Side-chain substitutions in an antibody Fv against PemK

Target, the bacterial growth inhibitor PemK: MRRGDLVTISLPGDFGKPRPALVIQSDQFIETATVSVLLMTGTLVDAPLIRMDIVPDTDNGLRKPSQIMVDKVMTVRRDKVGEAFGRLDDKTMVSVNRALALFLGFG

Starting Fv, numbered sequentially along each chain: VH: EVQLVQSGAEVKKPGESLKISCKGSGYDVSLLIVGWVRQMPGKGLEWMGMIDFATSATRYSPSFQGQVTISADKSITTAYLQWSSLKASDTAMYYCARIYNKGLFLILDPWGQGTLVTVSS VL: DIVMTQTPLSSPVTLGQPASISCRSSQSVENFFGIQVLSWLQQRPGQPPRLLIYKASKRFSGVPDRFSGSGAGTDFTLKISRVEAEDVGVYYCMQSFEEPYTFGGGTKVEIK

Structure prediction before any mutation:
């Protein structure tokens, strides 16, 4: 599991329902008990500062048009994180980094 | 080996209380979710609700909200289904089932053996 | 609530012949990952239900290959290629896509 992987997660209160998420934790922290992610959704909203559009392809493993939810940073137990089903390319991750920096107020 | 073992058959009168159990073995309680299903005599299956052992959170089908109480005791890996005042219409077989994610899909497996509840005057 | 409609209600079948059971959901049960969140359960007489098929088409562990599932969206089918005596019972489709989880009304398979 590495930064840029698309994984499934189980959240408290979802009763085991799998949800897609993007790993945003640095690869220097691969052995932590929790993993920091951004949630993803297939319910598209026109909010370009906090929703990043991702088009399905074979590398990312998505089945339909999706968005990364830049405002939904979550910390999840590692045993609640499934195997990666895909990965975002480096160009997209640069865009994610910029969106996160804006959302989190990094100057 | 993972399994669910339910408490024995019950014969009750209307107005009595009842608490039946579903005991799990071989489970990590932090990952255990148990659902309850009713089957009235000669009828199909009805989802009643579920409990997440990790959080004690419950969810009820609207048809059963307020009619039963679902609870759990983590220390003995046991889920409960409880009535404060039984009705003759509560006569049914009650199953518990484990709910878990496998391959991006919610699975109900295994099922308990069932608890027959008979409510008659 | 998602309504699951099964047909037929009863399927008397000559031993060794195929059986086919239909399940229709009132709305799509396809999740974010493109997975059909639809199960088939078997309930033999006097027994609890058991899982046969998940993801609409995947056989669960220990289920004979004469059972197959197909379909997508709202229309699903369970087939038994050659019915055996042990296949007598009631078959249910079930969606676990959204709460409350719901079952079809059941299809009784019996040997005529």
């Amino acid at each position: 599991m590495r930064r840029g992987d698309l994984v499934t997660i189980s959240l408290p209160g979802d009763f085991g329902k799998p949800r897609p998420a993007l790993v945003i934790q640095s690869d220097q922290f691969i052995e932590t008990a929790t993993v920091s992610v951004l949630l993803m959704t297939g319910t598209l909203v026109d909010a370009p500062l906090i929703r990043m559009d991702i088009v399905p392809d074979t590398d990312n493993g998505l089945r339909k048009p999706s968005q990364i939810m830049v405002d939904k940073v979550m910390t999840v137990r590692r045993d609640k994180v499934g195997e990666a089903f895909g990965r975002l390319d480096d160009k997209t991750m640069v865009s994610v980094n910029r969106a996160l920096a804006l959302f989190l107020g990094f100057g | 080996e993972v399994q669910l073992v339910q408490s024995g058959a019950e014969v009750k009168k209307p107005g009595e209380s009842l608490k039946i159990s579903c005991k799990g073995s071989g489970y990590d309680v932090s990952l255990l979710i148990v659902g309850w299903v009713r089957q009235m005599p000669g009828k199909g299956l009805e989802w009643m609700g579920m409990i997440d052992f990790a959080t004690s959170a419950t969810r009820y089908s609207p048809s059963f909200q307020g009619q039963v109480t679902i609870s759990a005791d983590k220390s003995i890996t046991t889920a409960y289904l409880q009535w404060s005042s039984l009705k003759a219409s509560d006569t049914a077989m009650y199953y518990c089932a484990r709910i878990y994610n496998k391959g991006l899909f919610l699975i109900l497996d295994p099922w308990g053996q069932g608890t027959l509840v008979t409510v008659s005057s | 609530d998602i309504v699951m409609t099964q047909t037929p209600l009863s399927s008397p079948v000559t031993l060794g012949q195929p059986a086919s059971i239909s399940c229709r959901s009132s709305q799509s049960v396809e999740n974010f990952f493109g997975i059909q969140v639809l199960s088939w359960l078997q309930q033999r007489p006097g027994q609890p239900p058991r899982l046969l098929i998940y993801k609409a088409s995947k056989r669960f562990s220990g289920v004979p290959d004469r059972f197959s599932g197909s379909g997508a969206g709202t229309d699903f089918t369970l087939k038994i290629s050659r019915v055996e005596a042990e296949d007598v019972g009631v078959y249910y489709c079930m969606q676990s896509f959204e709460e409350p989880y719901t079952f079809g009304g059941g299809t009784k398979v019996e040997i005529k």

All structures and binding changes described here were predicted by computation, not measured.

Design 1. Versus the parent sequence, at this point the starting Fv, VH S30T was predicted to bind about equally well. In CDR-H1, Ser30 made a backbone hydrogen bond to target Lys80, whereas threonine bonded to target Arg77. One polar contact apparently stood in for another, and the substitution was not kept.

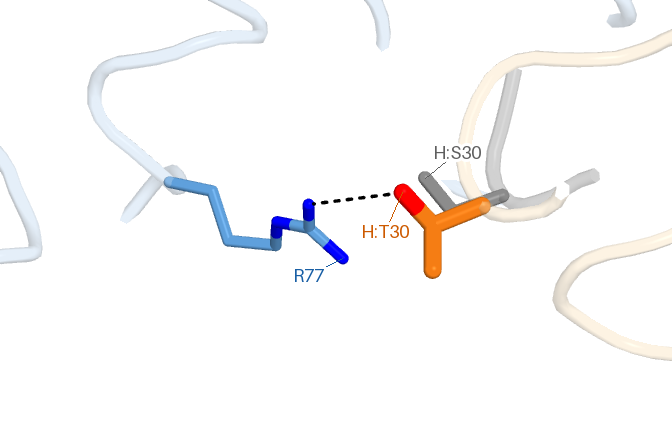
VH S30T near target Arg77, with the old side chain in gray, the new one in orange and the target in blue. Dashes in these pictures mark polar contacts in a single prediction; the text follows the consensus of the predictions, so the two can differ.

Design 2. The predicted binding call for VH D52M was a loss. Asp52 in CDR-H2 lay against target Phe15, and with methionine the binder could not be placed reliably. A short, acidic side chain may suit this spot, although no dependable new contacts were available to show why. Aspartate stayed.

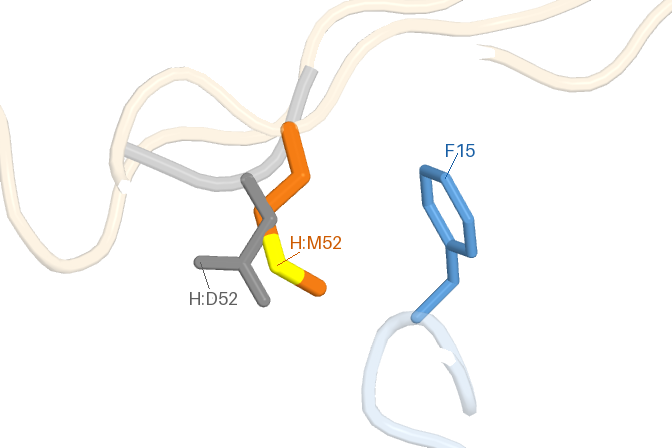
VH D52M beside target Phe15.

Design 3. Put simply, VH I51Y with VL N31L/F33I was expected to leave the binder sticking much as before. In CDR-L1, Phe33 touched target Thr8, Pro18, Arg19, Pro20 and Phe85, of which isoleucine kept only Phe85. VH Tyr51 and VL Leu31 merely grazed the target. Some other packing was lost too, but new contacts may have compensated: VL Phe32 reached target Arg19, VL Glu30 bonded to target Lys64, and VH Thr55 met target Pro12. The parent sequence was retained.

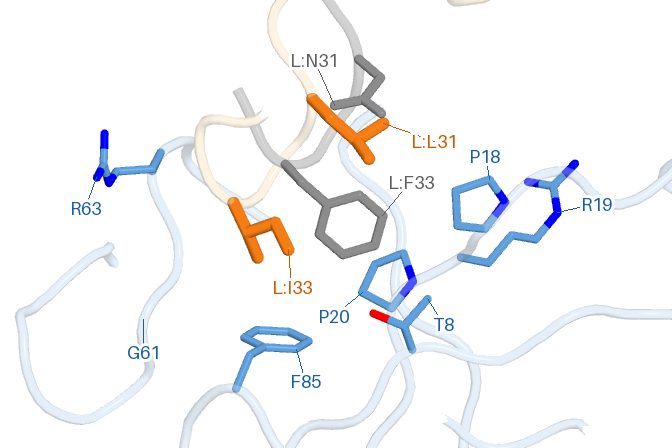
VL N31L/F33I with target residues including Thr8, Pro18, Arg19, Pro20 and Phe85.

Design 4. Versus the parent sequence, VH L31P/R59K with VL F32I was modelled as binding about equally well. VH Pro31 gave up leucine's contact with target Lys80, and VH Lys59 stayed against target Phe15 but lacked arginine's hydrogen bond to the target Gly13 backbone. VL Ile32 covered less of the target than phenylalanine, keeping Pro20 and Leu62. New backbone hydrogen bonds, from VL Ile32 to target Arg63 and from VL Glu30 to target Lys64, perhaps offset the losses. None of these substitutions was kept.

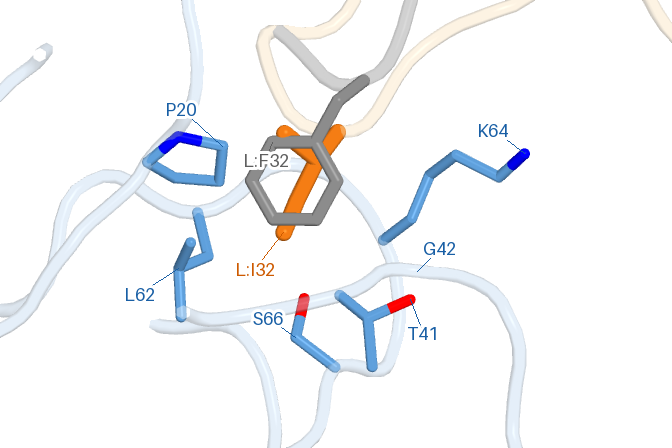
VL F32I among target Pro20, Thr41, Gly42, Leu62, Lys64 and Ser66.

Design 5. The computed binding call for VH D52W was a large loss. Aspartate had rested against target Phe15, but tryptophan gave no trustworthy arrangement of the complex and was dropped. Like methionine it removed the charge, and its bulky, rigid ring may also have crowded this part of CDR-H2.

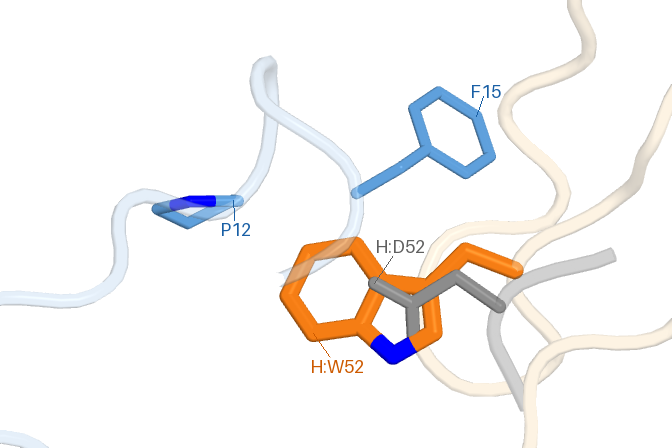
VH D52W with target Pro12 and Phe15.

Design 6. Put simply, VH L31N/A54G/A57E was predicted to make the binder stick more tightly. In CDR-H1, Leu31 had only leaned on target Lys80, whereas asparagine hydrogen-bonded to both Asp79 and Lys80, as suits an amide facing a charged loop. In CDR-H2, Ala57 had scarcely reached target Phe15, while the longer glutamate lay against it and bonded to the target Gly13 backbone. VH position 54 made no lasting contact either way, and VL Phe97 gained a backbone hydrogen bond to target Lys17. The added polar contacts plausibly helped, but no single substitution could be credited. This became the parent sequence.

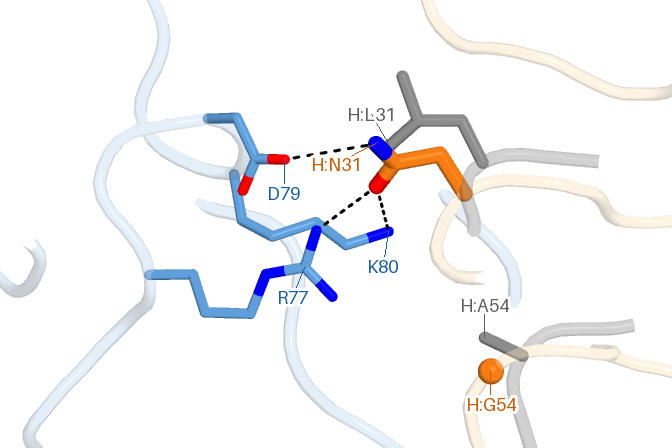
VH L31N/A54G with target Arg77, Asp79 and Lys80.

Design 7. Versus the new parent sequence, VH I99V was predicted to bind about equally well. Both side chains at this CDR-H3 position only brushed target Phe15, so shortening it probably removed little. The hydrogen bond from VH Asn101 to the target Gly16 backbone disappeared without evident cost. Isoleucine was retained.

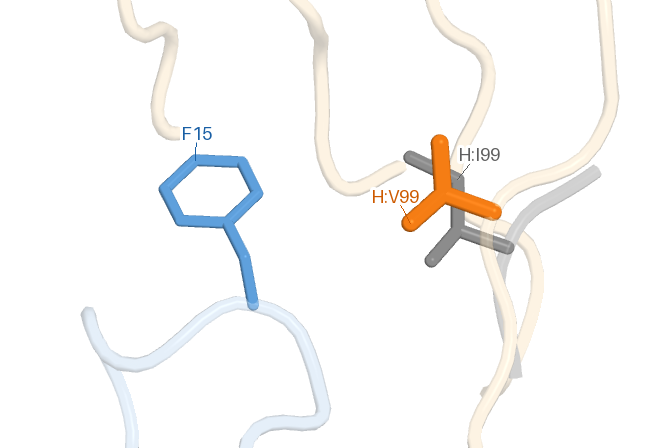
VH I99V near target Phe15.

Design 8. The modelled binding call for VH T58V was essentially no change. Threonine and valine are similar in shape, and each made only glancing contact with target Phe15 from CDR-H2. The hydroxyl therefore seemed unimportant to the interface, and the parent sequence stood.

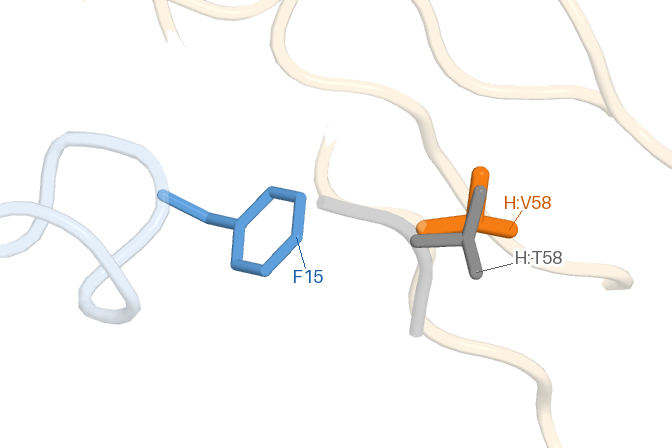
VH T58V near target Phe15.

Design 9. Put simply, VH T55D was expected to leave the binder sticking about as before. Thr55 in CDR-H2 rested on target Pro12, whereas aspartate only skimmed Pro12 and Gly13. That packing apparently contributed little, and the new charge found no partner. Threonine stayed.

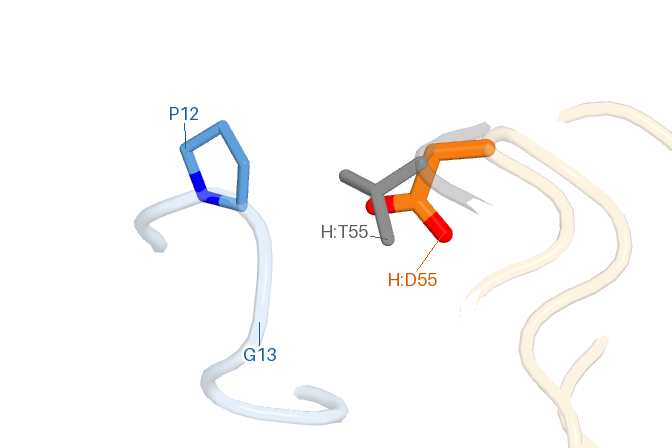
VH T55D with target Pro12 and Gly13.

Design 10. Versus the parent sequence, VH S30Q was computed to bind about equally well. In this parent, VH Ser30 hydrogen-bonded to target Arg77, while the longer glutamine hardly touched Arg77 or Lys80. Together with design 1, this suggested a tolerant position with a dispensable hydrogen bond. Serine was kept.

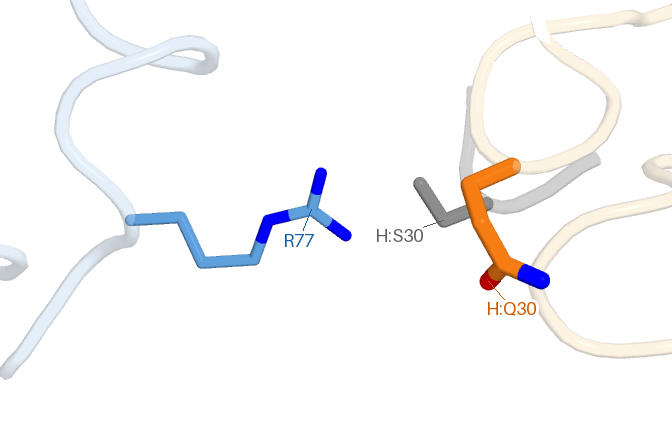
VH S30Q near target Arg77.

Design 11. The predicted binding call for VH L106Q was no real change. Like leucine, glutamine at this CDR-H3 position lay along target Gly16 and Lys17, and it added a hydrogen bond to the target Phe15 backbone. VH Asn101 meanwhile lost its bond to target Gly16. The new bond may only have repaid the cost of taking an amide out of water, and the substitution was not adopted.

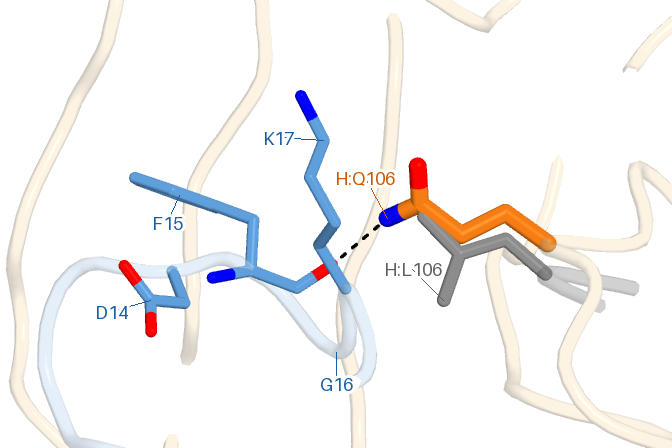
VH L106Q with target Asp14, Phe15, Gly16 and Lys17.

Design 12. Put simply, VH I33F/D52N/L106V was predicted to make the binder stick far less tightly. VH Ile33 and Asp52 had both met target Phe15, and VH Leu106 had covered target Gly16 and Lys17. The variant could not be positioned with any certainty and was discarded. Reshaping several side chains around one target loop may have spoiled the fit, but their separate effects were unknown.

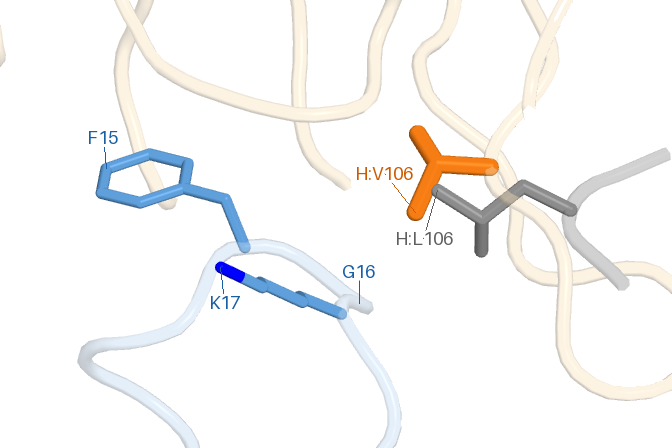
VH L106V with target Phe15, Gly16 and Lys17.

Design 13. Versus the parent sequence, VH S30Y with VL F32W/G34Q was modelled as binding worse. VH Tyr30 lost serine's hydrogen bond to target Arg77. In CDR-L1, Trp32 exchanged target Leu62 for Thr41, Gln34 settled against target Arg63, which glycine had only grazed, and the neighbouring Phe33 lost target Arg19. The added bulk may have shifted this loop, though no one substitution could be blamed. All were dropped.

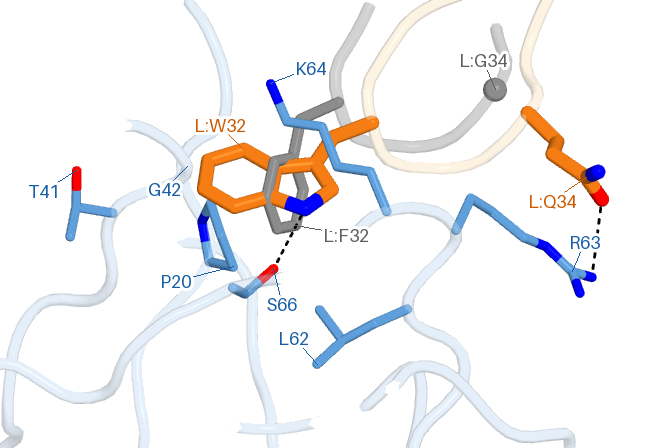
VL F32W/G34Q with target residues including Pro20, Thr41, Leu62, Arg63 and Lys64.

Design 14. The computed binding call for VH T55I was roughly no change. Isoleucine, branched like threonine, preserved the contact with target Pro12, while VH Asn101 slipped off target Pro18. Position 55 of VH had thus tolerated both acidic and hydrophobic replacements, and threonine remained.

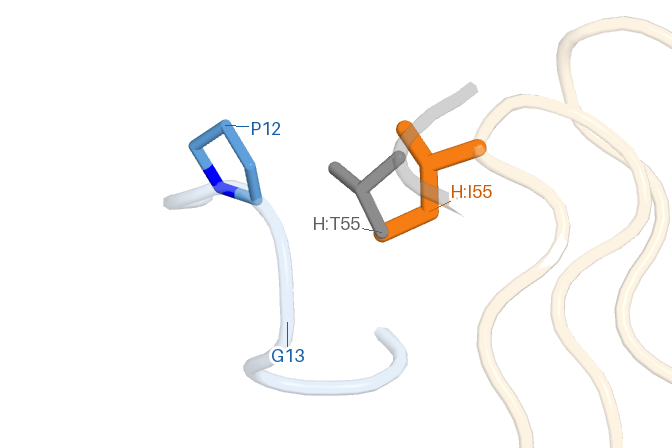
VH T55I with target Pro12 and Gly13.

Design 15. Put simply, VL F32M was expected to make the binder stick less tightly. Phenylalanine spanned target Pro20, Gly42, Leu62 and Lys64, whereas methionine reached only Pro20 and Thr41. VL Glu30 picked up target Lys64, but VL Phe33 again lost target Arg19. Both the methionine and tryptophan variants lost target Leu62, which the tolerated isoleucine variant had kept, so fit may have mattered more than aromaticity. Phenylalanine stayed.

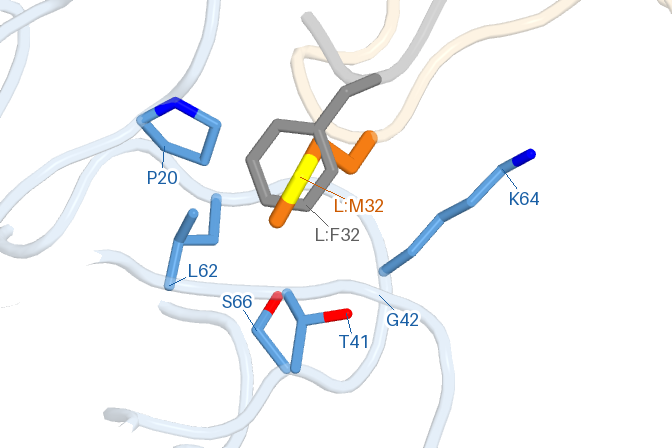
VL F32M among target Pro20, Thr41, Gly42, Leu62, Lys64 and Ser66.

Design 16. Versus the parent sequence, VL F97E was predicted to bind better. Phe97 in CDR-L3 had engaged target Lys17 only through a backbone hydrogen bond. Glutamate kept that bond and added a salt bridge to the same lysine. As this was the sole substitution, charge pairing was the likely explanation, and the design became the parent sequence.

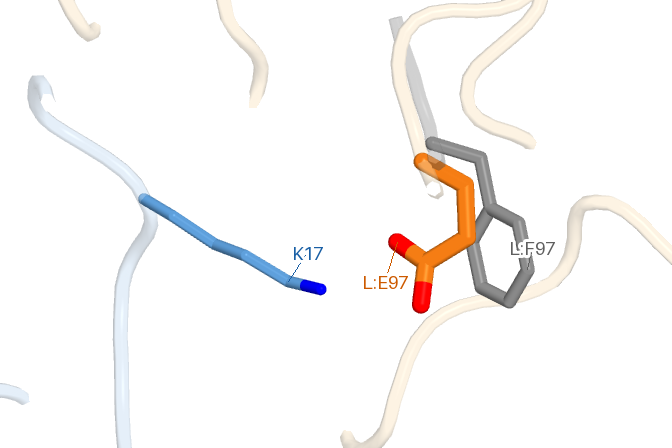
VL F97E beside target Lys17.

Design 17. The modelled binding call for VL K58T was no appreciable change. Neither side chain at this CDR-L2 position held a steady contact with the target, which probably explained the indifference. VH Asn101 again lost its hydrogen bond to target Gly16, and lysine was retained.

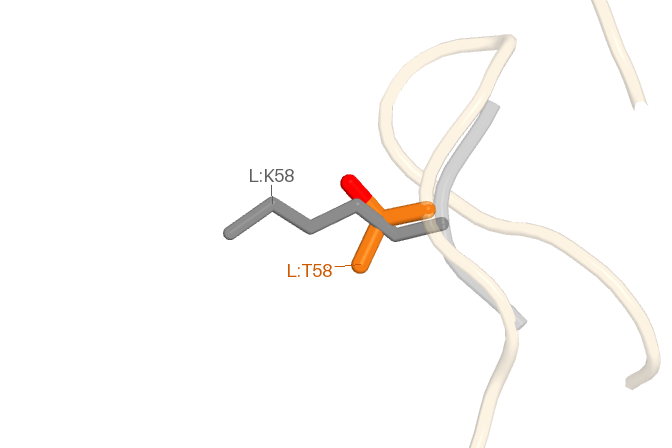
VL K58T, with no target residue near enough to be drawn.

Design 18. Put simply, VH F105A was predicted to make the binder stick more tightly. Neither phenylalanine nor alanine at this CDR-H3 position touched the target consistently, and VH Asn101 lost its bond to target Gly16, so the contacts did not explain the gain. The substitution was carried forward.

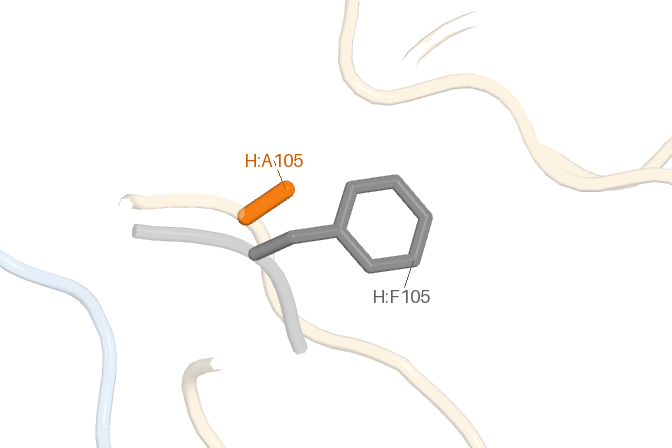
VH F105A, with no target residue near enough to be drawn.

The best design overall combined VH L31N/A54G/A57E/F105A with VL F97E. It had a confidently modelled interface and was predicted to bind far better than the starting Fv.

Final sequence: VH: EVQLVQSGAEVKKPGESLKISCKGSGYDVSNLIVGWVRQMPGKGLEWMGMIDFGTSETRYSPSFQGQVTISADKSITTAYLQWSSLKASDTAMYYCARIYNKGLALILDPWGQGTLVTVSS VL: DIVMTQTPLSSPVTLGQPASISCRSSQSVENFFGIQVLSWLQQRPGQPPRLLIYKASKRFSGVPDRFSGSGAGTDFTLKISRVEAEDVGVYYCMQSEEEPYTFGGGTKVEIK

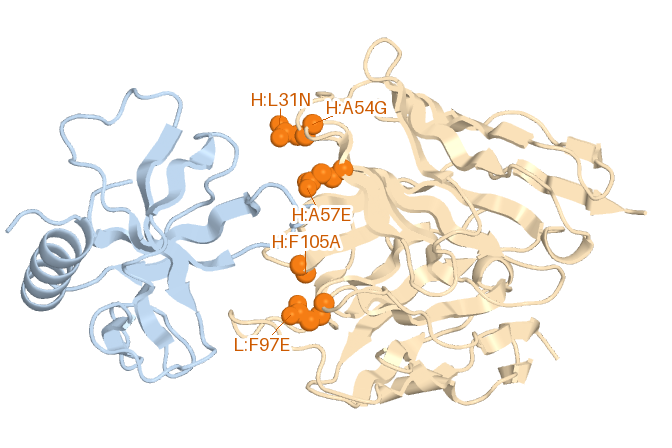
The whole final complex, with the target in pale blue, the binder in pale orange and side chains that differ from the start as orange spheres.

The predictions favored a binder that fitted closely around the target stretch from Pro12 to Pro18. VH Ile33, Met50, Asp52, Glu57 and Arg59 surrounded target Phe15, with the long, charged Glu57 and Arg59 also bonding to the target Gly13 backbone. An acidic side chain at VL 97 suited target Lys17, while VH 106 accepted leucine or glutamine. Nearby, hydrophobic side chains carried the packing: VH Leu104 on target Thr8 and Pro18, VL Phe32 across target Pro20 and Leu62, and VL Phe33 against target Pro18 to Pro20 and Phe85. Isoleucine was tolerated at either of those VL positions alongside other substitutions.

The predictions also favored a small side chain at VH 105 and, as part of a combined change, a polar amide at VH 31 facing target Lys80. They were largely indifferent to the single substitutions at VH 30, 55, 58 and 99 and at VL 58. They argued against larger hydrophobic residues at VH 52, against changing VH 33, 52 and 106 together, and against replacements at VL 32 that gave up target Leu62.